# Substitutions in a minibinder against a chemoreceptor zinc-binding protein

The target is a chemoreceptor zinc-binding protein from Sphaerotilaceae.

Target sequence: MSMIHGLASIAARLYLLDPLESQSVHSRRRNDTRCADGMDFGTAMRAHGALTRRLESALAGQDDPRLDIDLIRRCDTGRLGRWLHGDGYMLYGVLPAYRRLIVSHRNLHLAAADVLELLRAGQPREARALMQNGLYARYAEQVCAQLSQFFLDRGGRISVSSFGCLDDLDAAHPAVHAAQRPGDRLMA

Starting binder sequence: MKLSFEEIDEALFKLFDEVQDPSLSDEQKEEIIESYKKIYDTQKLTPSQREIVENLLEELEDR

This is the structural model for those sequences.
């Protein structure tokens, strides 16, 4: 039995709203939330938010001492991490934007481990600082932006799987706007 | 000169932001790499901070 025995499943079910319904205009795919290998934007964003909520609960005095810092440090054991390093990687791992997302997500988990280490070493002010405006907060924002952009681009661009197209991506990110675009610099 | 925990944390924020800039010239990349290698070599970093710096500099060099 997994130690996260149903909370992730319940959270996925509760948060599976269709934030991407407008993106199905061009998709011939089976046009469902399990498209793209069992990961959709809502599920990815809820999985990403769950890490922050877990750390916030720990800081609020609800730290479960059985929660292993080394498991939190690992970036390939949560729902998003398993997809990023598993099925998602097999399909999108050649994309530079996807690789940048993997780095940001890994660094997020490294910062999360530091939050818990500081908290358990009796330094909750320093732990809280990481969460509020420190390195954890920055990576959490970056991952959120990168996920948003990735799924927005995937919804509007169907043929991104062309391998030859990806070989020319050195500096050819078309108009990655820092302005209010959800997500990050996913490339066409 | 030794940096406090917060000063190190802020330096890593700056590196994170700089790595995100797609318009850096090769000269700017080298200046950033040199600066953060000094921090890496001269400051006490946690194992996580050390790995974060390594990952960010690696990403910058790969661009």
């Amino acid at each position: 039995m997994s130690m996260i025995h149903g909370l992730a499943s319940i959270a996925a079910r509760l948060y599976l709203l269709d934030p991407l319904e407008s993106q199905s205009v061009h998709s011939r795919r089976r046009n469902d939330t399990r498209c793209a290998d069992g990961m959709d934007f809502g599920t990815a964003m809820r999985a990403h938010g769950a890490l922050t909520r877990r750390l916030e609960s720990a800081l609020a005095g609800q730290d479960d001492p059985r929660l292993d810092i080394d498991l939190i440090r690992r970036c390939d054991t949560g729902r998003l991490g398993r997809w990023l390093h598993g099925d998602g990687y097999m399909l999108y791992g050649v994309l530079p934007a996807y690789r940048r997302l993997i780095v940001s997500h890994r660094n997020l988990h490294l910062a999360a481990a530091d939050v818990l280490e500081l908290l358990r070493a009796g330094q909750p002010r320093e732990a809280r600082a990481l969460m509020q405006n420190g390195l954890y907060a920055r990576y959490a924002e970056q991952v959120c932006a990168q996920l948003s952009q990735f799924f927005l681009d995937r919804g509007g661009r169907i043929s991104v799987s062309s391998f030859g197209c990806l070989d020319d991506l050195d500096a050819a990110h078309p108009a990655v706007h820092a302005a209010q675009r959800p997500g990050d610099r996913l490339m066409a | 000169m030794k940096l406090s925990f917060e000063e190190i944390d802020e330096a890593l924020f700056k590196l994170f932001d700089e790595v995100q800039d797609p318009s850096l010239s090769d000269e700017q990349k080298e200046e950033i790499i040199e600066s953060y290698k000094k921090i890496y070599d001269t400051q006490k970093l946690t194992p996580s901070q050390r790995e974060i710096v390594e990952n960010l500099l690696e990403e910058l060099e790969d661009r």

All structures and outcomes here are computed predictions, untested by experiment.

## 1. Position 48

The binder's S48, in helix 3, rests against the target's L110 and hydrogen-bonds to its backbone and to D114. How would S to L at position 48 change the interaction?

It is predicted to weaken it. No reliable binding arrangement emerges, perhaps because leucine's side chain cannot hydrogen-bond to D114.

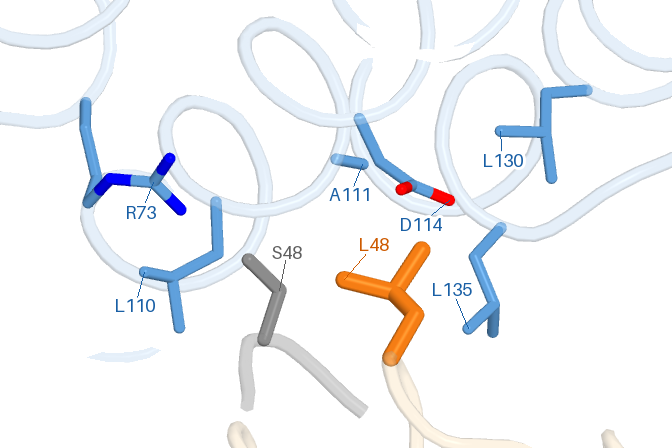
S to L at position 48, with the old side chain gray, the new one orange, and target R73, L110, A111 and D114 blue. Throughout, dashed lines are the polar contacts of just the one model drawn; the description keeps to bonds found in a majority of the models.

## 2. Position 48

Binder S48 still contacts target L110 and D114. If we introduce S to N at position 48, should we expect improvement?

Yes, improvement is expected, and this candidate becomes the parent sequence for further substitutions. N48 touches L110 and hydrogen-bonds to target R73, D114 and E117, suggesting that the longer amide reaches more of this charged patch. Elsewhere, binder D9 gains a hydrogen bond to the target's L135 backbone, while binder N55 loses its bond to target R106.

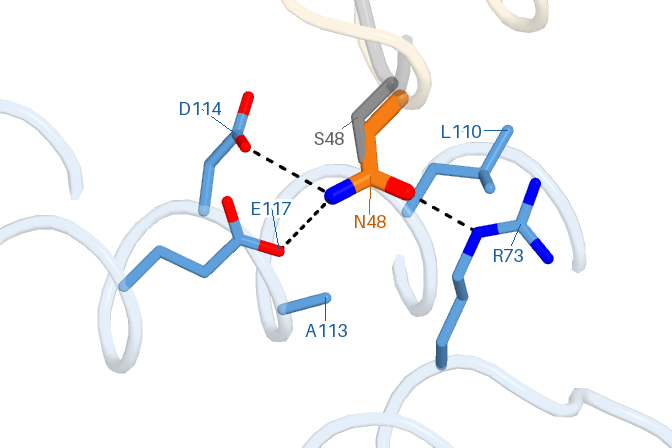
S to N at position 48, beside target R73, L110, D114 and E117.

## 3. Position 51

Binder E51, in helix 3, lies against target L110. Where does a candidate with E to W at position 51 land relative to the parent sequence?

It is predicted to land far below it. The complex becomes uncertain, possibly because a bulky, uncharged ring suits the nearby target R73 and R106 less well than glutamate does.

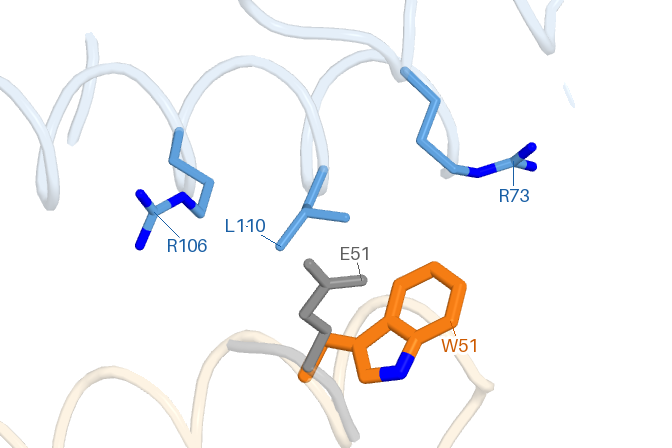
E to W at position 51, near target R73, R106 and L110.

## 4. Position 16

Binder F16, in helix 1, touches target Y139 and Q142. What is the impact of F to L at position 16 on binding strength?

Predicted binding strength increases greatly, and the substitution is kept. L16 meets target R138 and Y139, and the binder shifts: its I52 reaches target A111, while its F13 leaves target L135. The smaller side chain may let the helices settle more favorably.

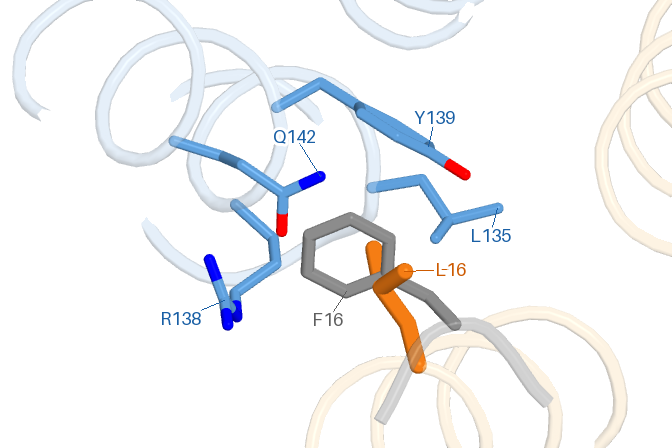
F to L at position 16, with target L135, R138, Y139 and Q142.

## 5. Positions 6 and 52

Binder E6, in helix 1, sits near the similarly charged target E126. Binder I52, in helix 3, contacts target N107, L110 and A111. True or false: E to L at position 6 with I to V at position 52 would favor binding?

False; the pair is predicted to disfavor it. L6 touches E126, while V52 keeps N107 and L110 but trades A111 for target Y139. Poorer packing by valine may outweigh the relief of charge repulsion, though neither substitution is tested alone.

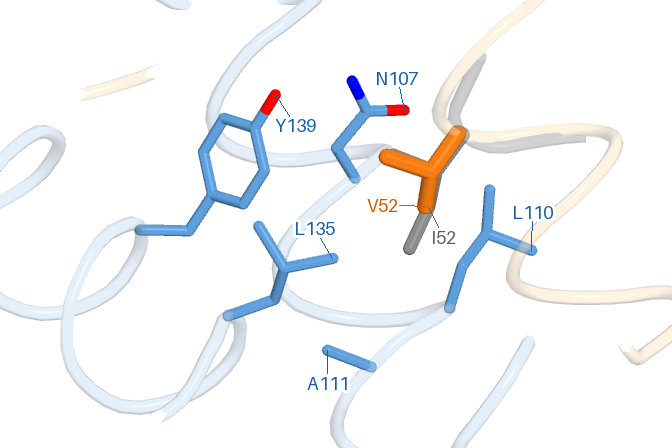
I to V at position 52, among target N107, L110, A111 and Y139.

## 6. Positions 5, 6 and 56

In binder helix 1, F5 nestles against target L118 and L130, and E6 lies near target E126. In helix 3, L56 grazes target N107 and Y139. How would F to G at position 5, E to R at position 6 and L to M at position 56 change the interaction?

They are expected to weaken it greatly, leaving no dependable placement. Glycine removes a hydrophobic ring and can loosen a helix, a plausible cause that cannot be separated from the other changes.

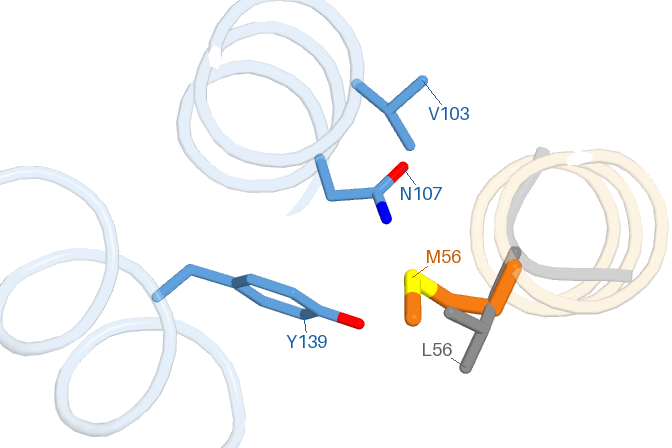
L to M at position 56, near target V103, N107 and Y139.

## 7. Positions 31 and 46

Binder E31, in helix 2, has no lasting target contact, while loop residue T46 touches and hydrogen-bonds to target D114. With E to A at position 31 and T to S at position 46, should we expect improvement?

Yes, improvement is predicted, and both enter the parent sequence. S46 keeps the hydrogen bond, and A31 stays unengaged. Binder F5 and D9 gain packing against target D114 and L135 respectively, and binder E51 forms a salt bridge with target R73. The fit may be closer, but neither substitution can be credited alone.

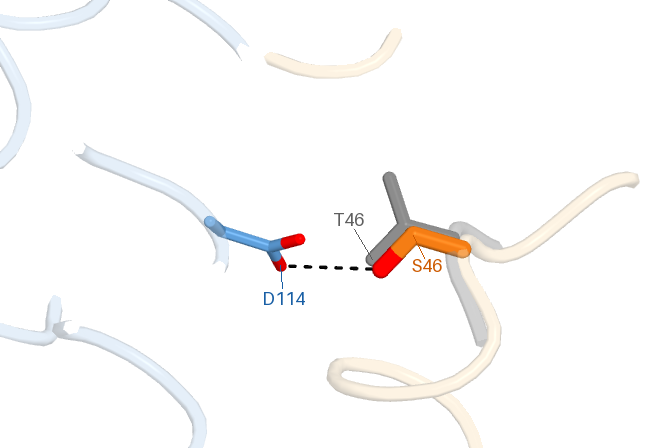
T to S at position 46, beside target D114.

## 8. Position 59

Binder E59, in helix 3, only brushes target R100 and V103. Where does E to L at position 59 land relative to the parent sequence?

The prediction puts it far below. L59 presses against both residues, but binder F5 loses target D114 and binder D9 loses target L130. The new packing may pull helix 1 out of place, or the negative charge near R100 may matter.

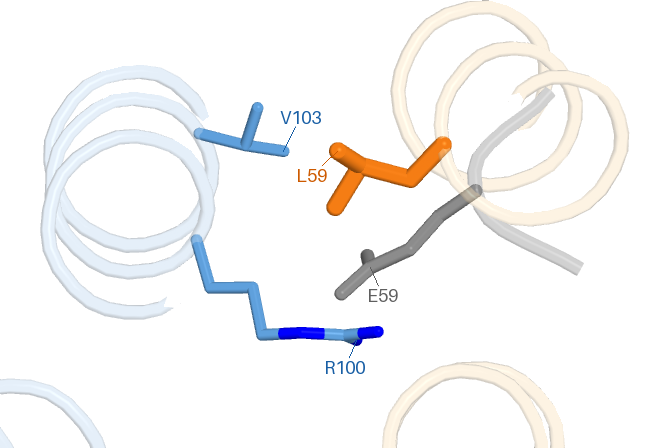
E to L at position 59, with target R100 and V103.

## 9. Positions 5, 9 and 12

Along binder helix 1, F5 touches target D114, L118 and L130, and L12 touches target L135. Between them, D9 contacts target L130, G134 and L135, bonding to the L135 backbone. What do F to Y at position 5, D to N at position 9 and L to Y at position 12 do to binding strength?

Computed binding strength decreases sharply, and no convincing complex forms. The tyrosines may crowd the target's leucines, or asparagine may disturb the backbone bond.

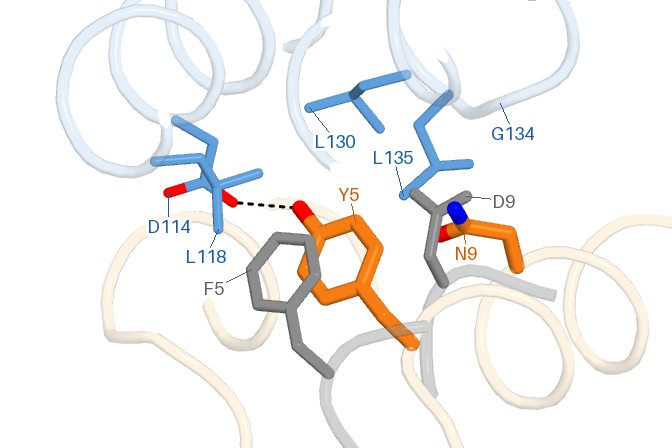
F to Y at position 5 and D to N at position 9, near target L118, L130, G134 and L135.

## 10. Position 46

The binder's loop residue S46 hydrogen-bonds to target D114. True or false: S to L at position 46 would favor binding?

False; it is predicted to disfavor it strongly. The binder finds no clear seat. Serine and threonine both offer D114 a hydroxyl, so leucine's bulk and lack of one probably explain the decline.

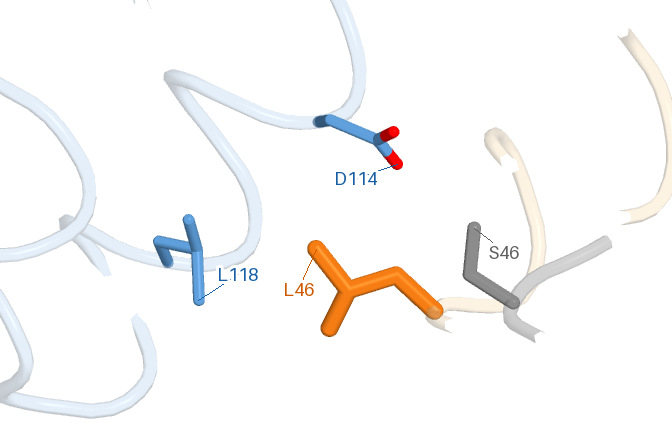
S to L at position 46, beside target D114 and L118.

## 11. Positions 9, 13 and 52

Binder D9 bonds to the target's L135 backbone, and F13, also in helix 1, covers target N133, G134 and R138. Binder I52 meets target N107, L110 and L135. How would D to A at position 9, F to M at position 13 and I to Y at position 52 change the interaction?

They would greatly weaken the modelled interaction, leaving the new contacts uncertain. Alanine's lack of a polar side chain and crowding by tyrosine are both possible causes.

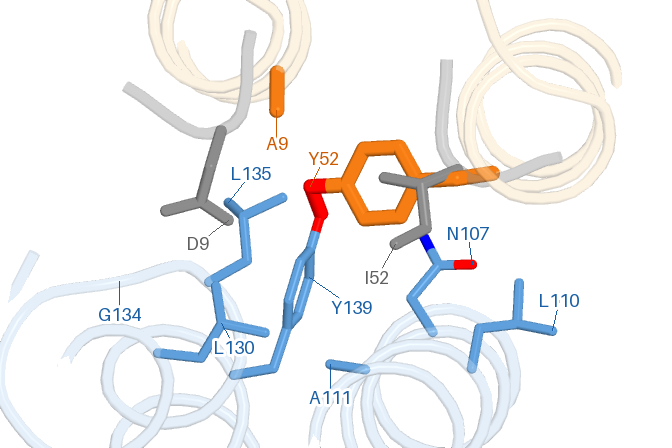
I to Y at position 52 and D to A at position 9, among target N107, L110, G134 and L135.

## 12. Position 43

Binder Q43 lies in a loop and makes no consistent target contact. If we introduce Q to S at position 43, should the binder improve?

No, a steep decline is expected. S43 makes no consistent contact either, so the interface does not explain the result.

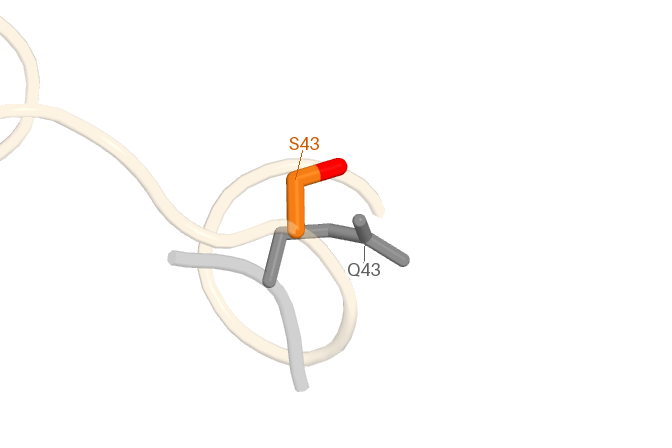
Q to S at position 43, with no target residue close enough to show.

## 13. Position 20

Binder Q20, in helix 1, hydrogen-bonds to target R138 and Q142. Where does Q to N at position 20 land relative to the parent sequence?

It is computed to fall far below it. N20 keeps the bond to Q142 but loses R138, suggesting that shorter reach is costly in this particular sequence.

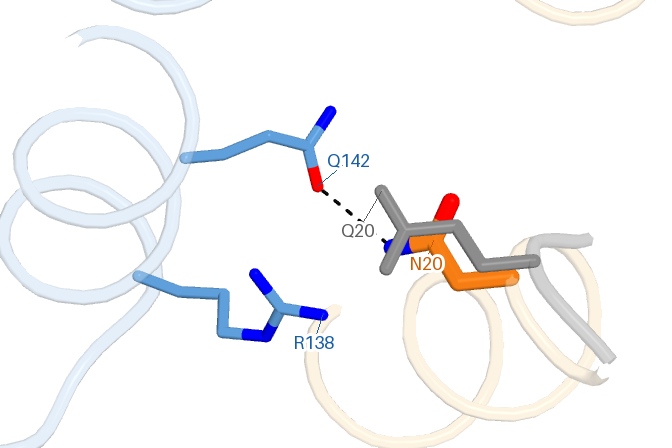
Q to N at position 20, with target R138 and Q142.

## 14. Position 9

Binder D9 sits against target L130, G134 and L135 and bonds to the L135 backbone. Can you identify the impact of D to L at position 9 on binding strength?

Predicted binding strength decreases greatly, with no trustworthy bound arrangement. Leucine's side chain cannot accept a hydrogen bond, which suggests that the backbone bond matters despite the hydrophobic neighbors.

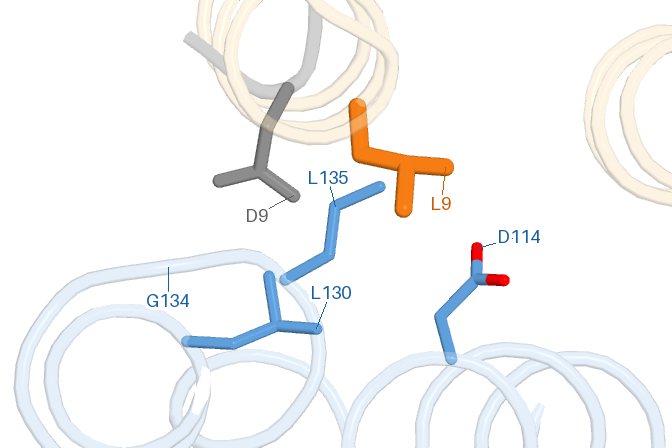
D to L at position 9, overlaid on the parent sequence's pose near target L130, G134 and L135.

## 15. Positions 9, 13 and 59

Binder D9 holds the target's L135 backbone, binder F13 contacts target N133, G134 and R138, and binder E59 skims target R100 and V103. True or false: D to E at position 9, F to E at position 13 and E to Y at position 59 would favor binding?

False; they are expected to disfavor it heavily, and the binder cannot be placed reliably. Glutamate may be too long for the backbone bond, though either other substitution could be responsible.

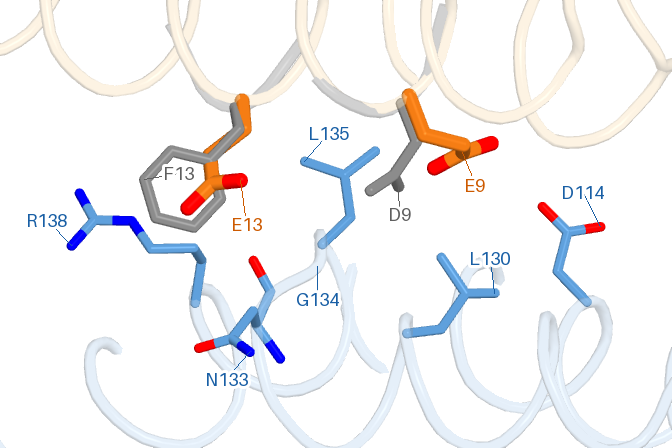
D to E at position 9 and F to E at position 13, near target N133, G134, L135 and R138.

## 16. Positions 13, 20 and 53

Binder F13 touches target N133, G134 and R138, and binder Q20 bonds to target R138 and Q142. V53, in binder helix 3, has no stable target contact. How would F to R at position 13, Q to N at position 20 and V to A at position 53 change the interaction?

They are predicted to strengthen it, and all are carried forward. R13 lies along target G134, L135 and R138, N20 bonds only to Q142, and A53 remains unengaged. Binder D9 loses touch with target L130. Since N20 alone is strongly unfavorable, R13, A53 or both apparently compensate, perhaps through arginine's reach to L135.

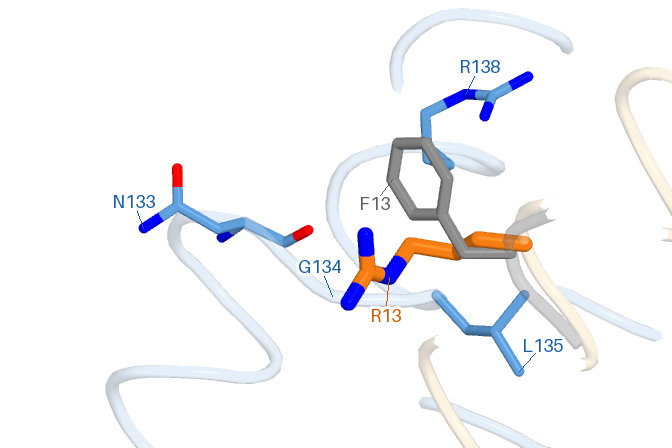
F to R at position 13, beside target N133, G134, L135 and R138.

## 17. Position 16

Binder L16 rests on target R138 and Y139. Should we expect L to M at position 16 to improve the binder?

No, no meaningful change is predicted, and the parent sequence stays. M16 keeps both contacts and adds target Q142, so either of these similarly sized hydrophobic residues seems to fit.

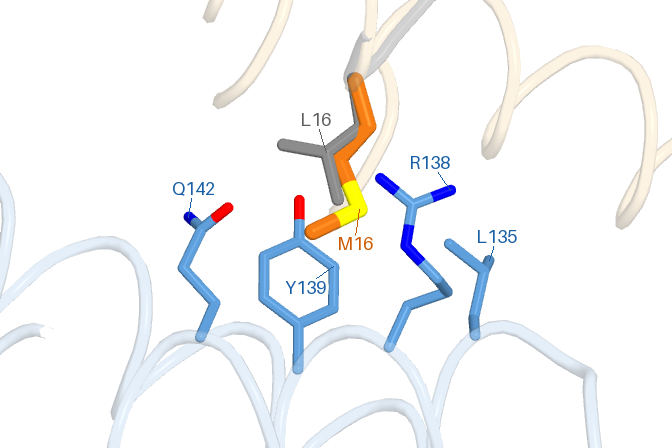
L to M at position 16, with target R138, Y139 and Q142.

## 18. Positions 48, 51 and 52

Binder N48 hydrogen-bonds to target R73 and D114, binder E51 forms a salt bridge with target R106, and binder I52 meets target N107, A111 and L135. All also touch target L110. Where does a candidate with N to V at position 48, E to P at position 51 and I to L at position 52 land relative to the parent sequence?

It is predicted to land far below it, without a well-defined complex. Lost polar bonds and a proline distorting helix 3 are likely contributors, though their effects are not separated.

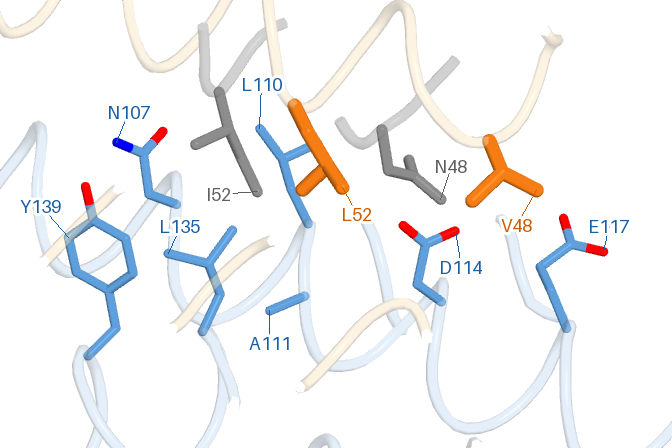
N to V at position 48 and I to L at position 52, overlaid on the parent sequence's pose near target N107, L110, D114 and L135.

## What this target wants from a binder

Candidate 16 is the best overall, with a confidently modelled interface and a far better predicted outcome than the starting design.

Final binder sequence: MKLSFEEIDEALRKLLDEVNDPSLSDEQKEAIIESYKKIYDTQKLSPNQREIAENLLEELEDR

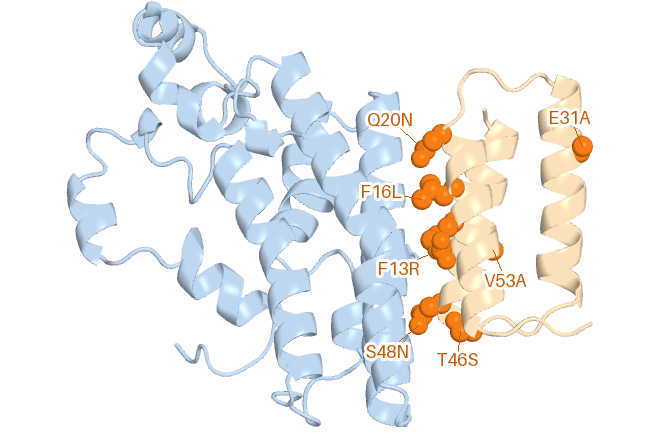
The whole final complex, with the target pale blue, the binder pale orange, and side chains that differ from the start as orange spheres.

The predictions favor hydrophobic packing from binder helices 1 and 3: F5 on target L118 and L130, L12 on target L135, and I52 on target L110, A111 and L135. Against target R138 and Y139, position 16 does better with leucine than phenylalanine, and methionine serves about as well as leucine.

They also favor well-placed polar groups: aspartate at position 9 for the target's L135 backbone, a small hydroxyl side chain at 46 for target D114, and asparagine at 48 for target R73 and D114. Binder D17 and E51 add salt bridges to target R138 and R106 respectively, and binder N55 bonds to target N107. The binder's R13, N20 and A53 are supported only as a set.

The predictions argue against leucine at positions 9, 46, 48 and 59, tryptophan at 51, and shortening Q20 to asparagine on its own. They also disfavor serine at 43, so even a position without lasting target contact may not be safe to change.